The target is the sulfur carrier protein ThiS from Succinimonas.

Target sequence: MKIQLNGKSVETGAGTLKALLETLPDLPEHYAVALNDEIIPKERLNAAELHEGDAVEVFSFMAGGAF

Starting nanobody (numbered sequentially, not by an antibody scheme): QVQLVESGGGLVQAGGSLRLSCAASGRTFSIKAMGWFRQAPGKEREIVGAIHVRFGFTYYADSVRGRVTISRDYAQNTVYLQMNSLKPEDTAVYYCAALLVVDVYGFDKPGRYDYWGQGTQVTVSS

All structures and binding effects here are computed rather than measured, so they could be wrong.

## Mutant 1: Phe107Val

The Phe107Val variant is predicted to bind about as well as the starting design. In CDR3, Phe107 lies against the target's Ser60, Phe61 and Met62. The smaller valine packs only against Phe61 but adds a backbone hydrogen bond with Met62. Elsewhere, binder Asp108 gains contact with the target's Ala63 and Gly64, while binder Tyr105 loses its hydrogen bond to target Pro25. Gains and losses may cancel, and the starting design stays.

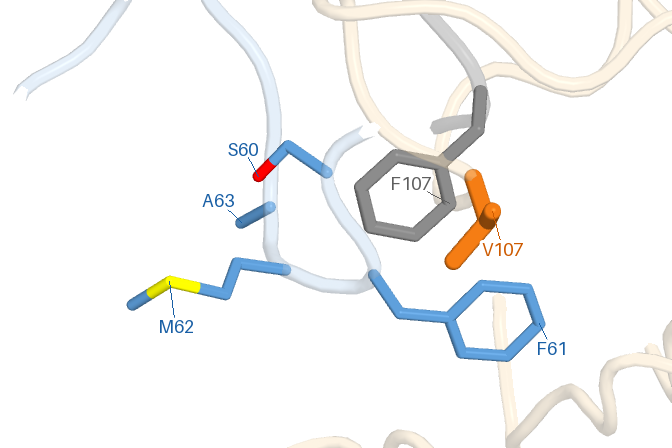
Phe107Val beside target Ser60, Phe61, Met62 and Ala63, with the old side chain gray, the new one orange and the target's residues blue. Here and below, any dashes link polar atoms that lie close in one sampled model; the discussion ignores those that don't recur across predictions.

## Mutant 2: Phe57Tyr/Tyr59Phe/Val104Trp/Tyr105His

Phe57Tyr/Tyr59Phe/Val104Trp/Tyr105His seems to help predicted binding. In CDR2, the new Tyr57 keeps the target's Ile39 and Phe59 and adds Ala32 and Phe61. The binder's new Phe59 stays on target Phe61 but lets go of Ala63.

In CDR3, Val104 sits against the target's Leu27, Pro28, Val58, Phe59 and Ser60. Tryptophan gives up the last two, reaches Leu24 and hydrogen-bonds to the Pro25 backbone. His105 loses tyrosine's bond to that backbone and only grazes target Pro25 and Asp26. A large indole plausibly suits this hydrophobic patch, but no single mutation can take the credit. All four carry forward in the best design so far.

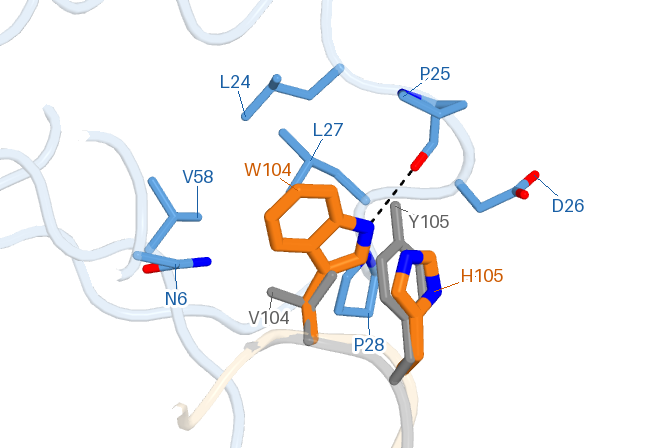
Val104Trp and Tyr105His near the target's Leu24 to Pro28 stretch, Asn6 and Val58.

## Mutant 3: Asp103Pro

For this binder, Asp103Pro is predicted to hinder binding. Asp103 in CDR3 makes a backbone-to-backbone hydrogen bond with target Ser60, whereas proline just brushes the target's Asn6, Val58 and Phe59. Binder Trp104 picks up a backbone bond to Ser60 and contacts with target Leu5 and Asn6, but leaves Pro28. Proline has no amide hydrogen and restricts the backbone, so it may force a less suitable loop shape. Asp103 stays.

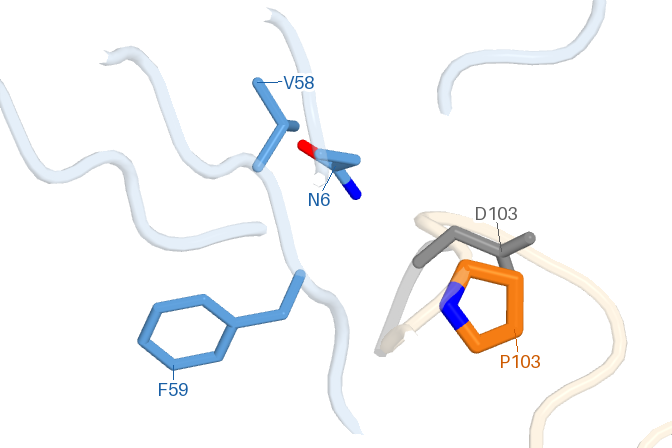
Asp103Pro with target Asn6, Val58 and Phe59.

## Mutant 4: Tyr57Gln

With Tyr57Gln, this binder is expected to grip the target about as well as the best design so far. Glutamine keeps the target's Phe59 and Phe61 but loses Ala32 and Ile39. Small gains elsewhere, including a backbone bond between binder Gly106 and target Ser60, may compensate. An aromatic ring appears optional at this CDR2 position, though Tyr57 is retained.

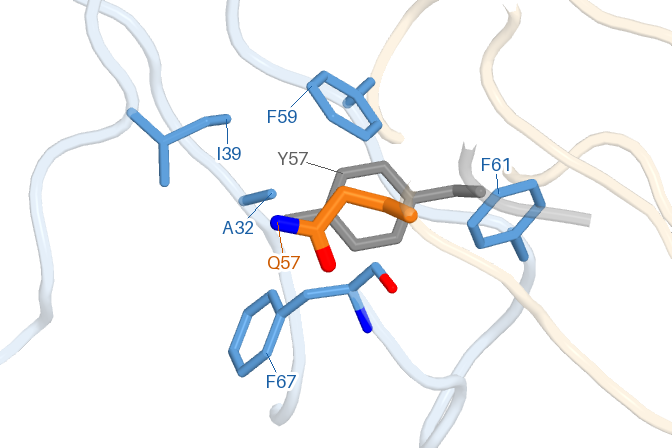
Tyr57Gln among target Ala32, Ile39, Phe59, Phe61 and Phe67.

## Mutant 5: Phe59Tyr

The model estimates that Phe59Tyr leaves binding essentially unchanged. Restoring the binder's original tyrosine keeps the packing on target Phe61 and recovers the contact with Ala63. The ring shared by both residues probably does the useful work, with the hydroxyl adding little. The binder keeps Phe59.

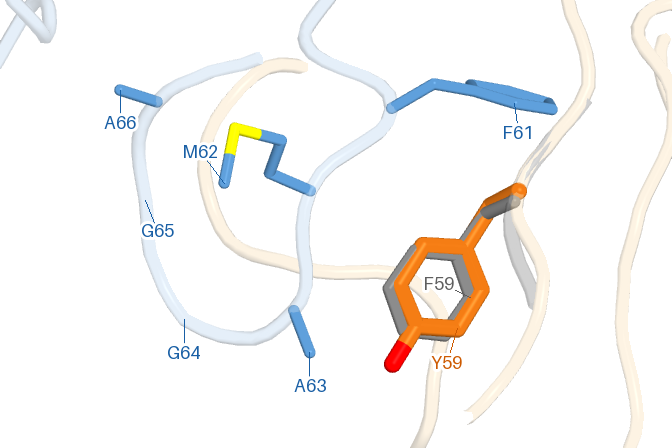
Phe59Tyr alongside the target's Phe61 to Ala66 stretch.

## Mutant 6: Gly106Phe

The Gly106Phe variant is expected to bind on par with the best design so far. Gly106 in CDR3 has no stable contact with the target, and even a phenyl ring only skims target Phe67. Hydrophobic bulk pays off when it is buried, and there seems to be little to bury it against here. The mutation is dropped.

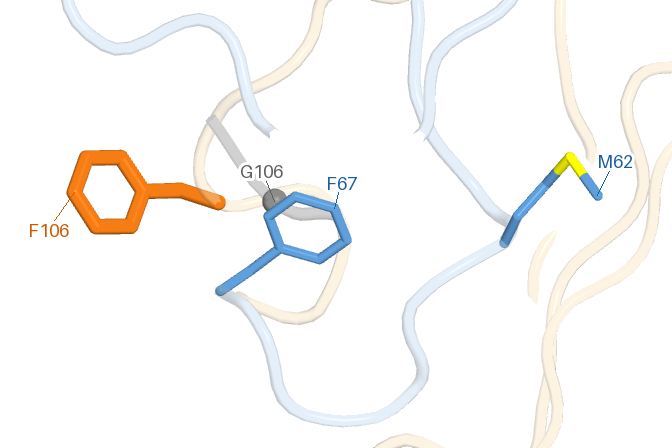
Gly106Phe with target Met62 and Phe67.

## Mutant 7: Gly106Asp

Gly106Asp seems not to matter for predicted binding. Like glycine, aspartate makes no lasting contact with the target. Since both a charge and a large ring are tolerated, this position probably lies outside the working interface. Gly106 stays.

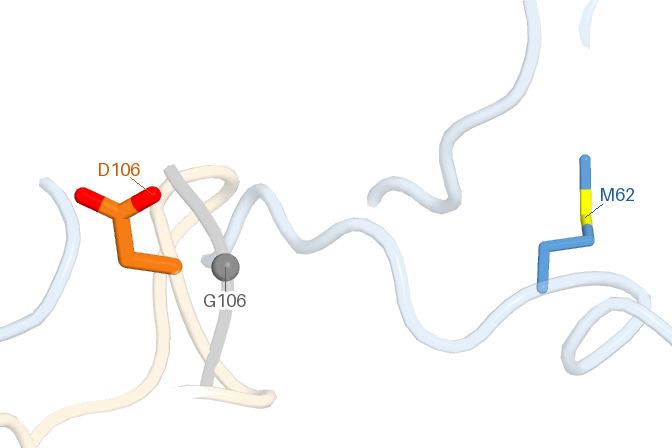
Gly106Asp with target Met62.

## Mutant 8: Thr58Val

For this binder, Thr58Val is computed to be binding-neutral. Thr58 in CDR2 only grazes target Phe61, and valine adds an equally faint touch on Ala66. Swapping a hydroxyl for a methyl preserves the shape, and such a peripheral side chain likely has little to gain from it. Thr58 stays.

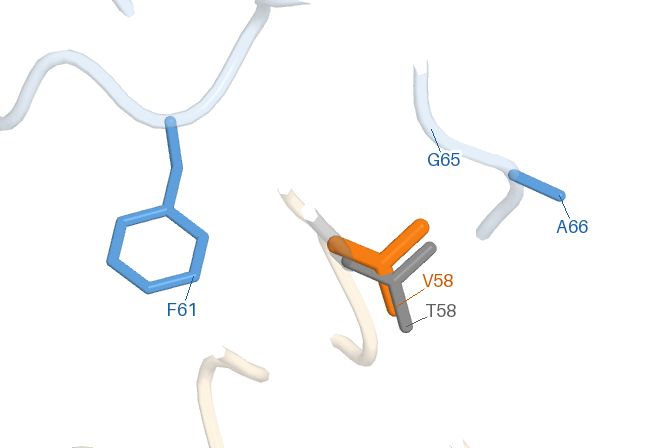
Thr58Val near target Phe61, Gly65 and Ala66.

## Mutant 9: His105Tyr

With His105Tyr, this binder is predicted to grip the target better. Histidine hardly reaches the target's Pro25 and Asp26. Tyrosine hydrogen-bonds to the Pro25 backbone and to Asp26, and also packs against Asp26. Its longer reach and hydroxyl donor seem well matched to this polar stretch of loop.

This reversion becomes the best design so far. It also suggests that mutant 2 improved despite its histidine, through some combination of the other three mutations.

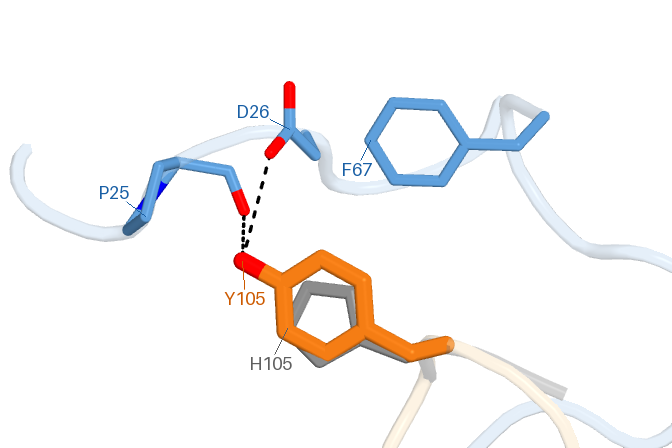
His105Tyr with target Pro25, Asp26 and Phe67.

## Mutant 10: Arg54Tyr/Asp103Gln/Tyr105Ser/Asp108Glu

The model estimates that Arg54Tyr/Asp103Gln/Tyr105Ser/Asp108Glu greatly diminishes binding. In CDR2, Arg54 forms a salt bridge with target Asp37, which the uncharged tyrosine merely brushes. Gln103 loses the backbone bond with target Ser60, although binder Trp104 gains one. Ser105 lacks tyrosine's hydrogen bonds to target Pro25 and Asp26. Glu108 trades packing on target Ala63 and a bond to the Gly64 backbone for contact with Phe67.

So many polar interactions go at once that the blame cannot be assigned to any one mutation. None is kept.

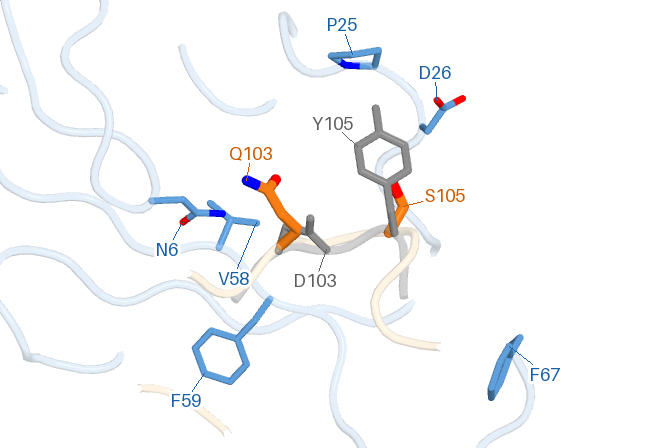
Asp103Gln and Tyr105Ser with target Asn6, Pro25, Asp26, Val58, Phe59 and Phe67.

## Mutant 11: Asp108Pro

The Asp108Pro variant is predicted to show weaker binding than the best design so far. Asp108 in CDR3 rests on target Ala63 and hydrogen-bonds to the Gly64 backbone, while proline makes no steady contact. Further along the loop, binder Asp103 loses its bond with target Ser60, which passes to Trp104, and binder Tyr105 loses its bonds to Pro25 and Asp26. The rigid proline may be reshaping CDR3 as a whole. Asp108 stays.

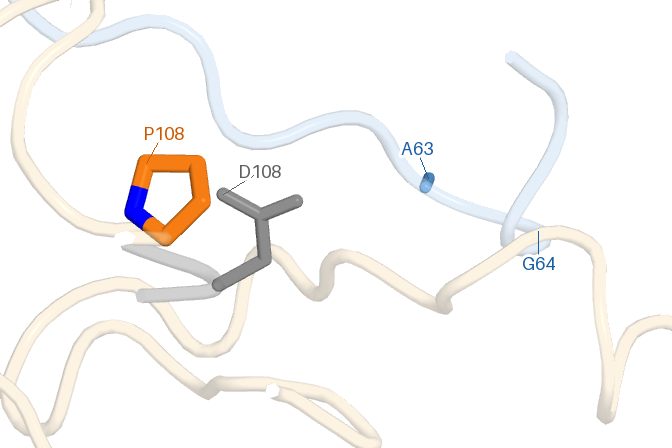
Asp108Pro beside target Ala63 and Gly64.

## Mutant 12: His52Ala

His52Ala seems to hurt predicted binding badly. His52 in CDR2 hydrogen-bonds to target Glu57 and packs against the target's Phe59 and Phe61, combining polar and aromatic roles that a methyl group cannot fill. With alanine, the model finds no reliable placement for the binder, so there are no new contacts to compare. His52 is probably a central anchor, and it stays.

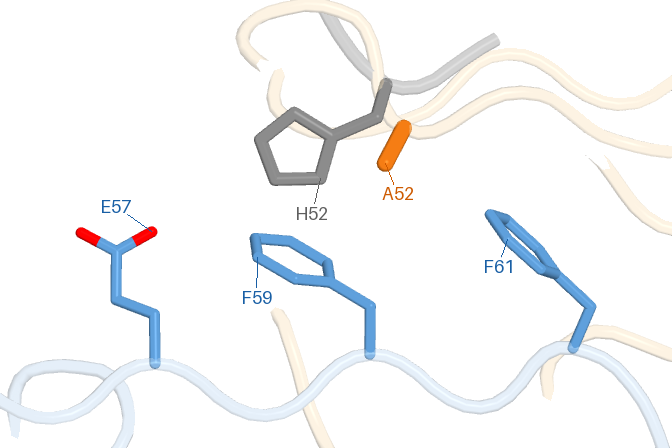
His52Ala with target Glu57, Phe59 and Phe61.

## Mutant 13: Phe107Val

For this binder, now carrying the accepted mutations, Phe107Val is again predicted to be binding-neutral. Phe107 here packs on target Ser60 and Phe61. Valine keeps Phe61 and forms the same backbone bond with Met62 as in mutant 1. Binder Val102 gains target Phe61 but loses Asn6 and Glu57. This looks like another even trade, and the mutation is not kept.

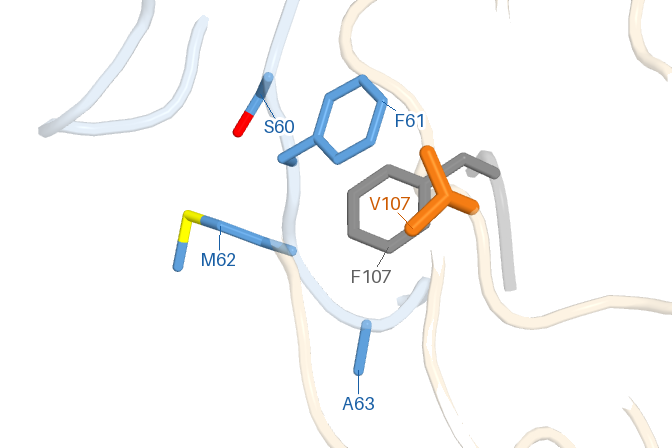
Phe107Val with target Ser60, Phe61, Met62 and Ala63.

## Mutant 14: Asp103Glu

With Asp103Glu, this binder is expected to grip the target far worse. Glutamate hydrogen-bonds to target Asn6 but loses the backbone bond with Ser60, and binder Tyr105 loses its bonds to target Pro25 and Asp26. The charge is the same, so the extra methylene presumably upsets the fit of the loop. Proline, glutamine and glutamate have each cost position 103 its Ser60 bond, which suggests that aspartate helps position the backbone. Asp103 stays.

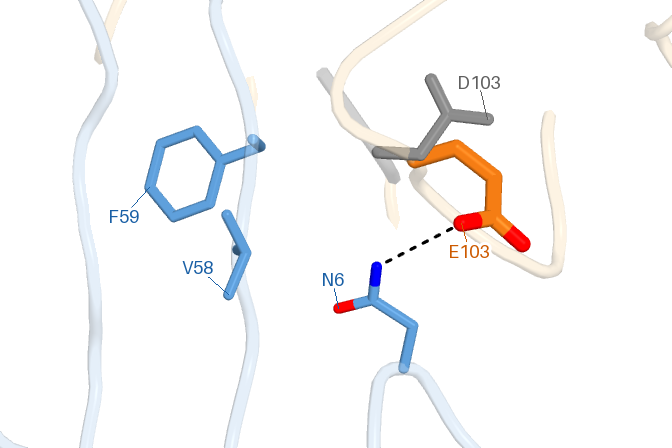
Asp103Glu with target Asn6, Val58 and Phe59.

## Mutant 15: Phe107Leu

The model estimates that Phe107Leu makes no real difference to binding. Leucine gives up target Ser60, keeps packing on Phe61 and adds a backbone bond with it. The binder's Phe59 and Asp108 gain contact with target Met62, while His52 loses target Phe61. As with valine, an aliphatic side chain appears to be an adequate substitute for the ring, but it is not adopted.

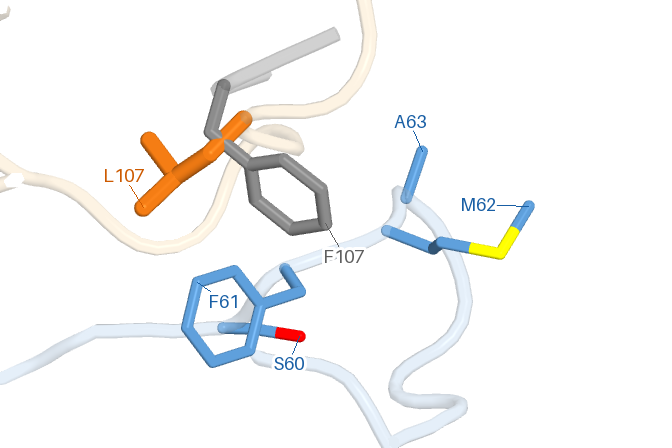
Phe107Leu with target Ser60, Phe61, Met62 and Ala63.

## Mutant 16: Phe107Tyr

The Phe107Tyr variant is expected to show weaker binding than the best design so far. Tyrosine packs on target Ser60 and Phe61 just as phenylalanine does, so its own contacts do not explain the result. Elsewhere, binder Asp103 gains a bond to target Asn6, but Tyr105 loses its hydrogen bonds and packing at target Pro25 and Asp26. Accommodating the added hydroxyl may shift the loop. The mutation is dropped.

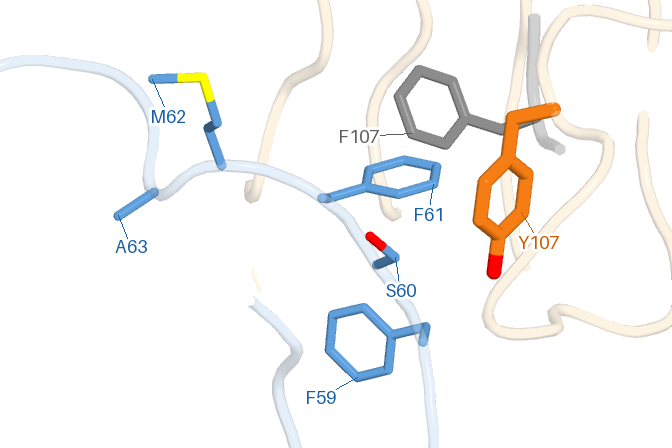
Phe107Tyr against the target's Phe59 to Ala63 stretch.

## Mutant 17: Phe107Met

Phe107Met seems to help predicted binding. Methionine leaves target Ser60, packs on both Phe59 and Phe61 of the target, and forms a backbone bond with Phe61. The binder's Phe59 and Asp108 gain target Met62, while His52 loses target Phe61 and Tyr57 loses target Ala32.

Leucine gives nearly the same pattern without reaching target Phe59. The advantage may therefore come from methionine's flexible, unbranched chain fitting against both aromatic rings. This mutation is kept.

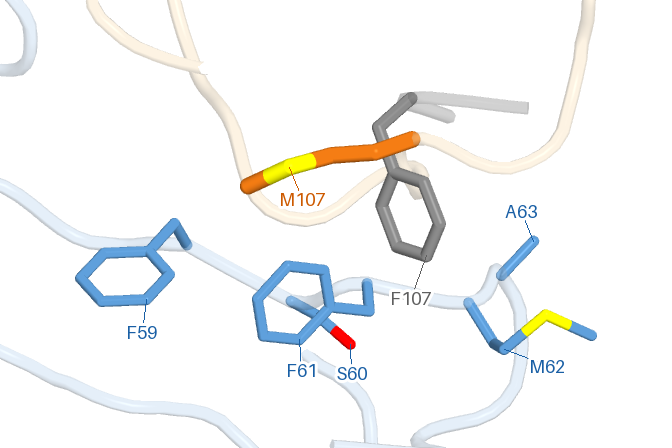
Phe107Met against the target's Phe59 to Ala63 stretch.

## The best design overall

Mutant 17 is the best design, differing from the start by Phe57Tyr/Tyr59Phe/Val104Trp/Phe107Met. It is predicted to bind far better than the starting nanobody, and its interface is modelled with confidence.

Final sequence: QVQLVESGGGLVQAGGSLRLSCAASGRTFSIKAMGWFRQAPGKEREIVGAIHVRFGYTFYADSVRGRVTISRDYAQNTVYLQMNSLKPEDTAVYYCAALLVVDWYGMDKPGRYDYWGQGTQVTVSS

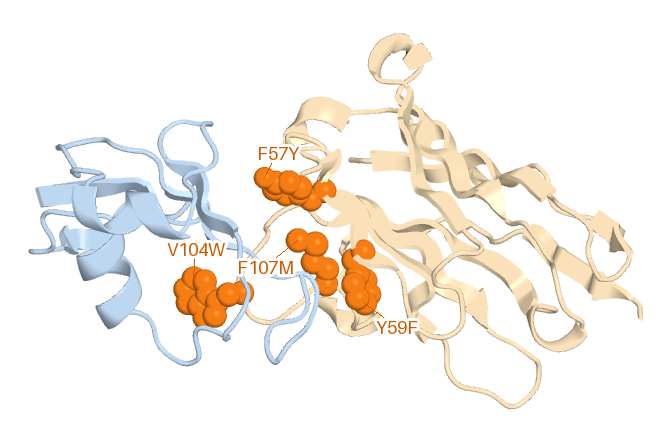
The whole final complex, with the target pale blue, the binder pale orange and the side chains that differ from the start shown as orange spheres.

## What ThiS wants from a binder

The predictions favor covering the target's Phe59 and Phe61 from both CDR2 and CDR3. In CDR2, keep His52, which pairs aromatic packing with a hydrogen bond to target Glu57. Binder Arg54 pairs with target Asp37, and Phe55 covers the target's Ala34, Ile39 and Phe59, though neither is tested alone.

In CDR3, the predictions favor Asp103 for the backbone pairing with target Ser60, Tyr105 for hydrogen bonds to target Pro25 and Asp26, and a flexible, hydrophobic methionine at 107. Binder Trp104 fills the patch formed by the target's Leu24, Leu27, Pro28 and Val58, although its benefit is never isolated. Binder positions 57, 58, 59 and 106 tolerate the substitutions tried.

The predictions argue against trimming His52 to alanine, lengthening Asp103, or placing proline at 103 or 108, histidine at 105 or tyrosine at 107. Check the whole loop after any CDR3 mutation, because several of the variants predicted to be weaker lose hydrogen bonds away from the mutated residue.